Q: How does a binder grip a surface where greasy methionines and valines lie among acidic side chains and exposed loop backbone? That is the problem at this site on a VOC domain-containing protein from Nocardia.

The target: MTTKPGDPVWVDLFTSDPEGAVAFYGGLFGWTADRAEEFGGYLTFRKDGKAVAGGMGKTEADADAPDQWTIYLSAADARATAAAAATHGGTVVVPAIDVGDLGTMVVLGDPGGAGVGVWQAGTFPGIETSAMVEGGRWRDHAGAPSWFELHTTEYEKALAFYRDVFGWADTFEMPGAPDFRYTTIHSTSPMLGGVMDAAVVDPAQRMSGWTVYSGAEDVDATVAKAVDLGGRVLHPAEDSPYGRMAVLADPTGARFCVGGDVPGS

The starting nanobody: QLQLVESGGGLVQPGGSLRLSCEASGFRVGLSIIGWYRQAPGKQRELVAFIIFIWLTAYADSVKGRFTISRDNAKNTVYLQMNSLRPEDTAIYYCAAWEVYERDYDEYWGKGTPVTVSS

Co-folded model of the target and the binder:
Amino acid sequence: MTTKPGDPVWVDLFTSDPEGAVAFYGGLFGWTADRAEEFGGYLTFRKDGKAVAGGMGKTEADADAPDQWTIYLSAADARATAAAAATHGGTVVVPAIDVGDLGTMVVLGDPGGAGVGVWQAGTFPGIETSAMVEGGRWRDHAGAPSWFELHTTEYEKALAFYRDVFGWADTFEMPGAPDFRYTTIHSTSPMLGGVMDAAVVDPAQRMSGWTVYSGAEDVDATVAKAVDLGGRVLHPAEDSPYGRMAVLADPTGARFCVGGDVPGS
Amino acid sequence: QLQLVESGGGLVQPGGSLRLSCEASGFRVGLSIIGWYRQAPGKQRELVAFIIFIWLTAYADSVKGRFTISRDNAKNTVYLQMNSLRPEDTAIYYCAAWEVYERDYDEYWGKGTPVTVSS
Repeated sequence: MTTKPGDPVWVDLFTSDPEGAVAFYGGLFGWTADRAEEFGGYLTFRKDGKAVAGGMGKTEADADAPDQWTIYLSAADARATAAAAATHGGTVVVPAIDVGDLGTMVVLGDPGGAGVGVWQAGTFPGIETSAMVEGGRWRDHAGAPSWFELHTTEYEKALAFYRDVFGWADTFEMPGAPDFRYTTIHSTSPMLGGVMDAAVVDPAQRMSGWTVYSGAEDVDATVAKAVDLGGRVLHPAEDSPYGRMAVLADPTGARFCVGGDVPGS
Repeated sequence: QLQLVESGGGLVQPGGSLRLSCEASGFRVGLSIIGWYRQAPGKQRELVAFIIFIWLTAYADSVKGRFTISRDNAKNTVYLQMNSLRPEDTAIYYCAAWEVYERDYDEYWGKGTPVTVSS
């Protein structure tokens, strides 16, 4: 699959407990972890030998930053992307950092305040597992990040930002209920993810920002296991037209989602 | 055939309560985008509430805090609990559903159930 401008290409965890994260995601998803001391102990999580996610421990200097997953979007020139973001209603949160010959990263805030990473690939292109495709099954993506979704109350501004700053050129607004809007990143499979208009959602239930959905063979079993491993349930598992979904937090509070096939389907 | 059947409408005094039901046949409410719209005489149909996918609900500003939408998948039924009713809530209430497949949907509407809020 050829990476297009602005495609989600990586996800990593910023955590106050990197050893706890290795144990938690290892137990939950069967991930193993490789530690790169030359990059400050950066973790590469693997599922069946394939890179699925990164992780980085917080320092005392980062104590106020939230424990969270960050989604990274592909860019040909991360520094140019950061400059464009600053003039298109975004902010630069972490200026460009060269990561050896692996690539260049930036962290931005979009117009809705959502954090989003930029990845200019060098020798490391990103995630090695496949994304969800139309007609695909969540169980074929067990333990792998497969769908990347933005929830924003600034739907139109966010879409303009990702178009102008990241080069999304082939978005598709899903048909459906007239008072609910959702746009996929691509109009053809793999769509990779989408943007949901959260402004219509009850504020008490609203998620905010980018989130990742990883596949699960049995969502209910995965949710129970996450709790046993010290995680929390933020939203219980429920069926939808797109699968059975739940929202979880790991033991240090980092949010992530799981998706599975609807039982009996 | 695919149907939505509303019930529970009627005449109620201001400040009263009603519970509307919408029973679906031929498709599953848990796999649909489904909710309630209303139309008062001489006005356009407007959103009241609906369930957006998994755990997400939406409400019109005019009903927030007074109306609650819920779903019972075992009964294939969606409910609208209407509390603190006002004369402005007088309308025909329609259940509507969007059965989503691939890149398209089928849209279904019930026949409506009248609600009158009057002294």

A: It has to cover nonpolar patches without leaving polar groups buried and unpaired. All structures here are computer models, and effects on binding are predicted from them, not measured. Numbering is sequential along each chain, not by an antibody scheme. Each mutant is compared with the template, the best design so far.

Q: What happens with W55V and W98L? In the binder, CDR2's W55 rests on target M207, H235 and V247, and CDR3's W98 on target G176, A177 and P178.

A: Predicted affinity falls sharply. No reliable pose emerges, and the pair cannot tell us which tryptophan is missed.

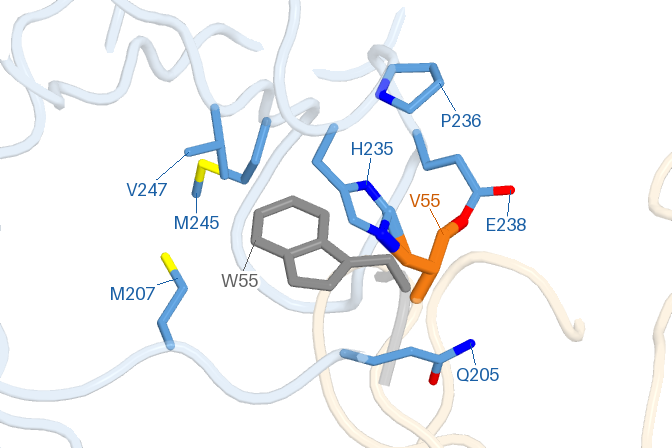
W55V near target M207, H235 and V247, with the old side chain gray, the new one orange and target residues blue. Throughout, dashed lines are the polar contacts of just the one model drawn; the text counts only contacts that most of the models share.

Q: And W55D alone, putting an acid where that ring meets target M207, H235 and V247?

A: Predicted affinity holds about level. D55 makes a backbone hydrogen bond to target Q205 but lies near the like-charged E238. The ring appears dispensable here.

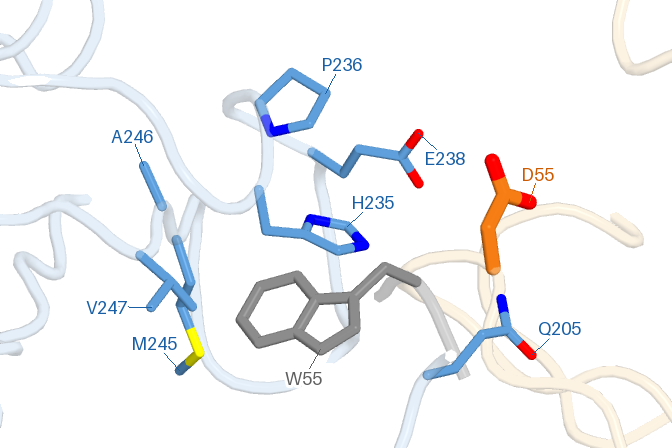
W55D beside target Q205, H235 and E238.

Q: The binder's E102, in CDR3, only grazes target M174. What does E102R do?

A: The prediction hardly moves. Arginine merely brushes target E134 and M174, probably too lightly for the charge reversal to count.

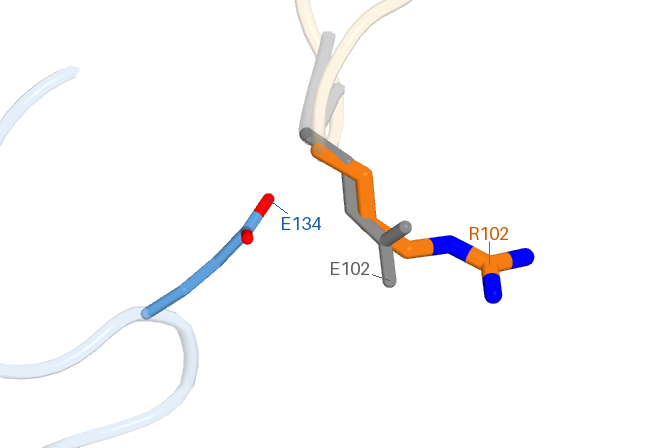
E102R with target E134.

Q: What about I54L with W98S? CDR2's I54 leans on target E238, while W98 covers the target loop from G176 to P178.

A: That gives a predicted loss, with no trustworthy pose. Serine may be too small to cover the loop, though neither swap is isolated.

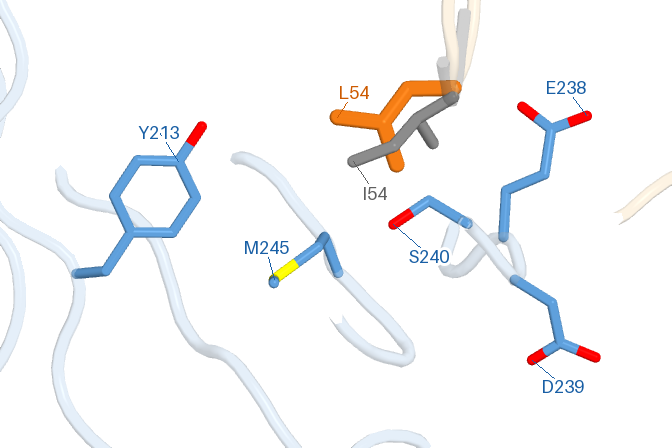
I54L near target E238, D239 and S240.

Q: Suppose the isoleucine against target E238 becomes serine, I54S?

A: Predicted affinity rises, and this mutant becomes the template. S54 still touches E238. The binder's L31 moves from target V262 to D239, F53 reaches target P241, and W55 gains a backbone hydrogen bond to target H235. A small polar residue plausibly suits the acidic neighbour and lets CDR2 settle.

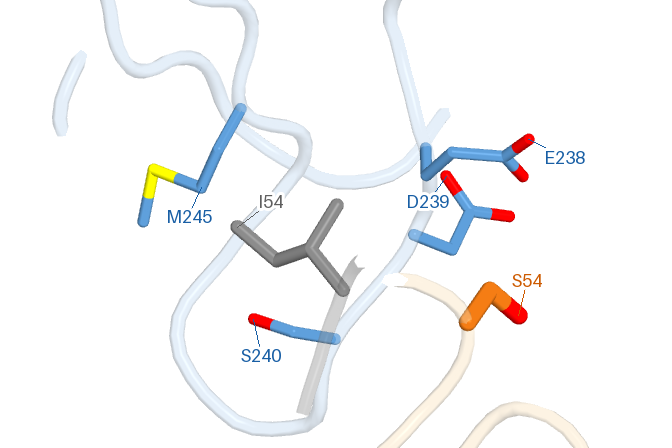
I54S beside target E238, D239 and S240.

Q: On that template, what does W98V do where the indole lies along target G176, A177 and P178?

A: It brings a large predicted loss, this time attributable to one swap. No dependable pose remains to inspect, but a broad, flat ring probably covers this loop of small residues in a way valine cannot.

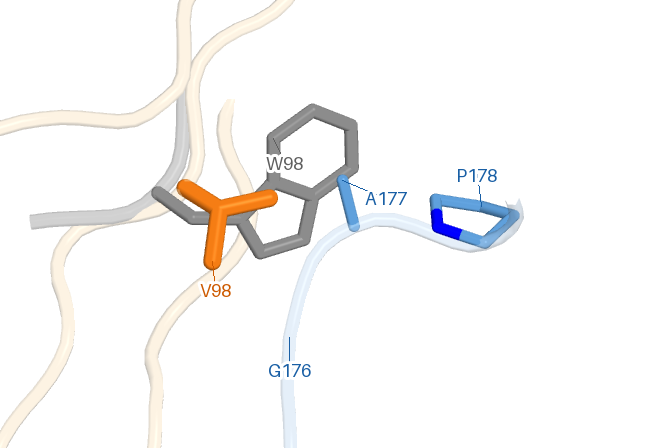
W98V with target G176, A177 and P178.

Q: How about V100W with E102K? The binder's V100 skims target P241 and Y242, and E102 now sits against the like-charged target E134.

A: Predicted affinity falls. W100 contacts target M174, P175, G176 and F180 and hydrogen-bonds to P175's backbone, while K102 finds no steady partner. The binder's Y59 loses its backbone bond to target V200, so the added bulk may shift the nanobody, although either swap could be responsible.

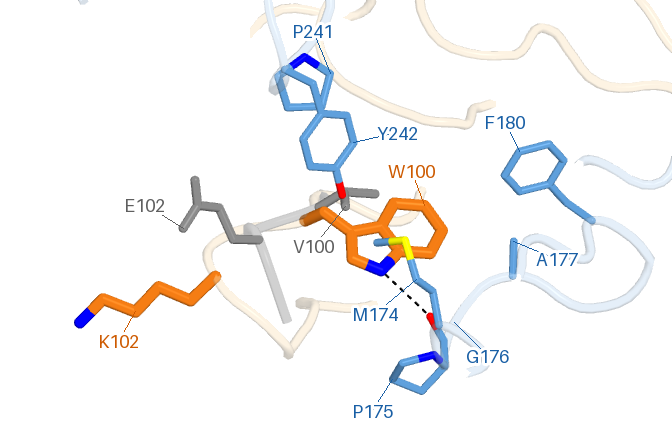
V100W and E102K, with target M174, P175, G176 and F180.

Q: CDR2's F53 lies against target S240, P241 and Y242. What comes of F53H?

A: Essentially no predicted change. H53 meets target E238 instead, while the binder's G30 gains a backbone bond with target S240 and I52 reaches target P241. These contacts may simply offset those given up.

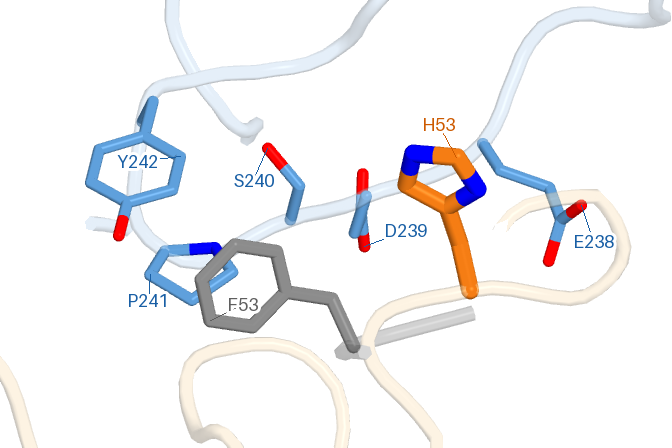
F53H near target E238, S240, P241 and Y242.

Q: Take I34T, I52P, W98L and Y101R together. The binder's I34 has no steady contact, I52 touches target F180, W98 covers target G176 to P178, and Y101 grazes target M174 and Y242.

A: The result is a predicted loss. T34 stays out of contact, P52 keeps F180, and R101 grazes M174. L98 reaches G176 and A177 but not P178. Given W98V, the missing ring is the likeliest cause, though not a proven one.

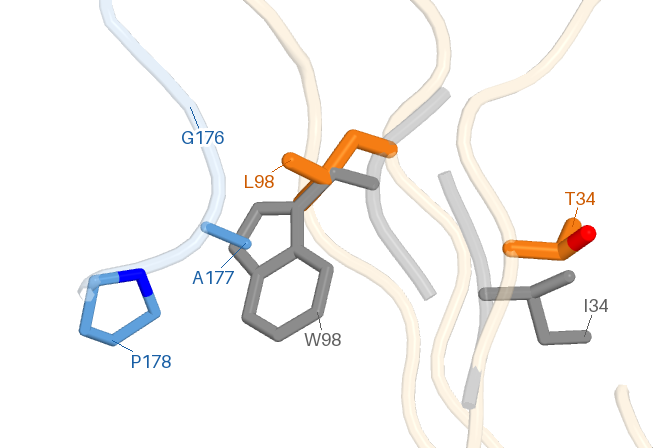
W98L and I34T, with target G176, A177 and P178.

Q: What if only the tyrosine grazing target M174 and Y242 changes, as Y101T?

A: Predicted affinity is much the same. T101 has no lasting contact, and the binder's D104 picks up target P175. The tyrosine seems to contribute little.

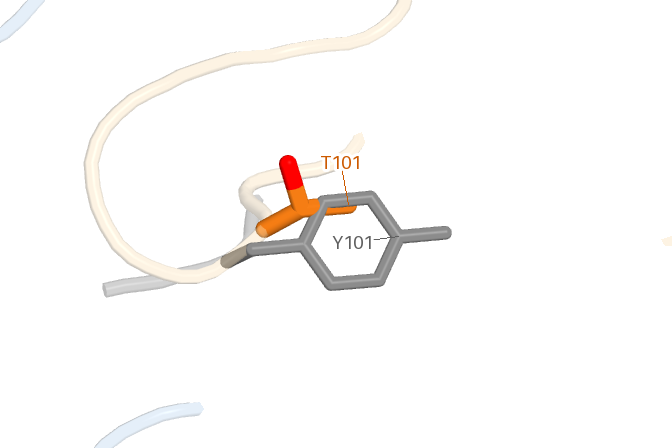
Y101T, with no target residue close enough to be drawn.

Q: And G30R, S54N, L56I and Y105F? The binder's G30 brushes target D239, S54 meets target E238, L56 sits on target M196, V201 and Q205, and Y105 on target P175 and G176.

A: Together they lower predicted affinity. Yet R30 forms a salt bridge with D239, N54 hydrogen-bonds to E238, I56 keeps M196 and V201, and F105 keeps its loop contacts. The binder's Y59 loses its hold on target V200 and D202, which might outweigh the new bonds. No single swap can be blamed.

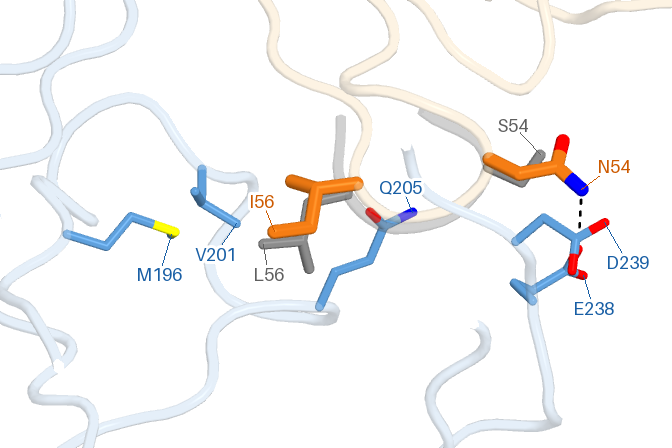
L56I and S54N, with target M196, V201, Q205 and E238.

Q: What does I52P do by itself, at the contact with target F180?

A: It leaves the prediction about even. Proline still rests on F180, suggesting that either nonpolar side chain can serve against that ring.

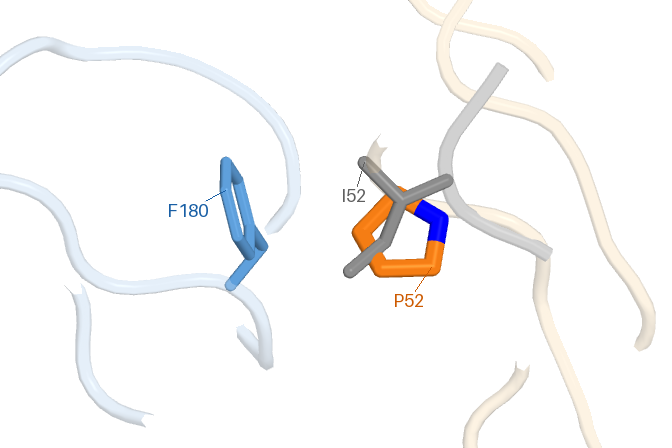
I52P beside target F180.

Q: CDR3's R103 has a salt bridge with target E134 and a hydrogen bond to the backbone of target S187. What about R103W?

A: There is no clear predicted gain or loss. Tryptophan gives up both bonds and lies against target M191, so nonpolar contact may compensate for the polar ones.

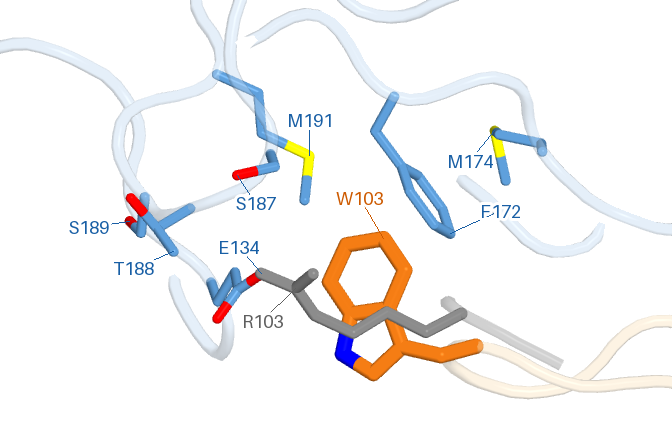
R103W among target E134, S187 and M191.

Q: How does F53T fare with Y101A? F53 covers target S240, P241 and Y242, while Y101 lightly meets target M174 and Y242.

A: This is a predicted gain, and both swaps join I54S in the template. T53 touches target E238 and S240, and A101 has no steady partner. The binder's G30 bonds backbone to backbone with S240, and I52 reaches P241. Less bulk may help, but F53H makes similar rearrangements without a gain, so the contacts do not fully explain it.

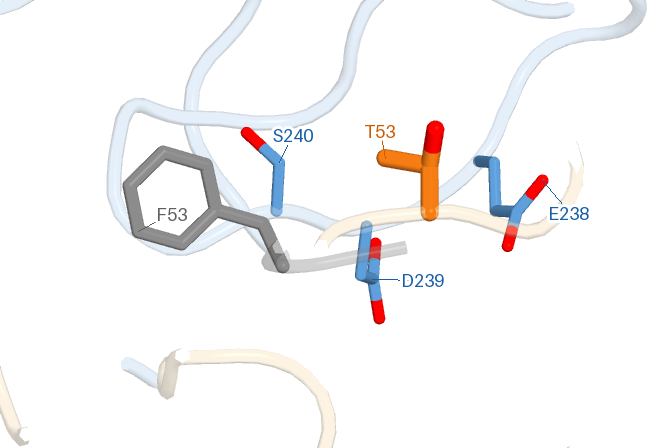
F53T near target E238, D239 and S240, with the old binder laid onto the new pose.

Q: What about G30S, A101Y, D104S and Y105V? G30 has that bond with target S240, A101 has no partner, D104 skims target P175, and Y105 rests on target P175 and G176.

A: Predicted affinity rises, and all these swaps are kept. The new residues make much the same contacts as the old. Elsewhere, the binder's W55 hydrogen-bonds to the backbone of target P236, and E102 touches target E134 and bonds to the backbone of target G135. The loops may be seating differently, but no one swap can take the credit.

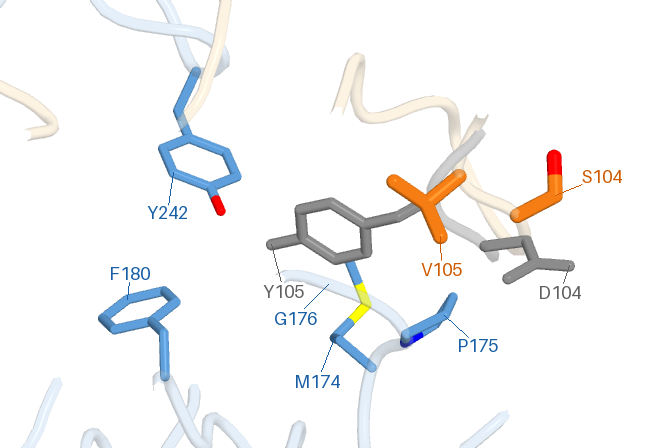
Y105V and D104S, with target M174, P175 and G176.

Q: Which design comes out best overall?

A: That last mutant, with a large predicted gain over the start and a confidently modelled interface. It carries G30S, F53T, I54S, D104S and Y105V, with position 101 back to tyrosine.

Its sequence: QLQLVESGGGLVQPGGSLRLSCEASGFRVSLSIIGWYRQAPGKQRELVAFIITSWLTAYADSVKGRFTISRDNAKNTVYLQMNSLRPEDTAIYYCAAWEVYERSVDEYWGKGTPVTVSS

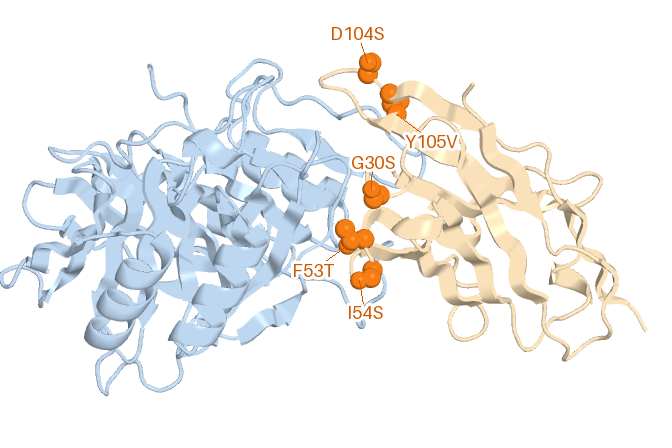
The final complex, with the target pale blue, the binder pale orange and side chains that differ from the start as orange spheres.

Q: So what does this target want from a binder?

A: Most clearly, the predictions favor tryptophan at binder position 98, along target G176 to P178. Every mutant replacing it fares worse. They also favor small, polar serine at 54 beside target E238. Threonine at 53, serines at 30 and 104, and valine at 105 are supported only in combination.

In the final model, the binder's F50, I52 and L56 supply nonpolar contact around target F180, M196 and V201. Its Y37 and R71 pair with target acids D179 and E238, and the backbones of S30 and T57 bond to target S240 and D202. Binder positions 52, 55, 101, 102 and 103 each tolerate the single swap tried, so even a prominent contact need not be essential.

Besides shrinking 98, the predictions discourage the combinations that add bulk at 100, or at 30 and 54, where new local bonds come with lost contacts elsewhere.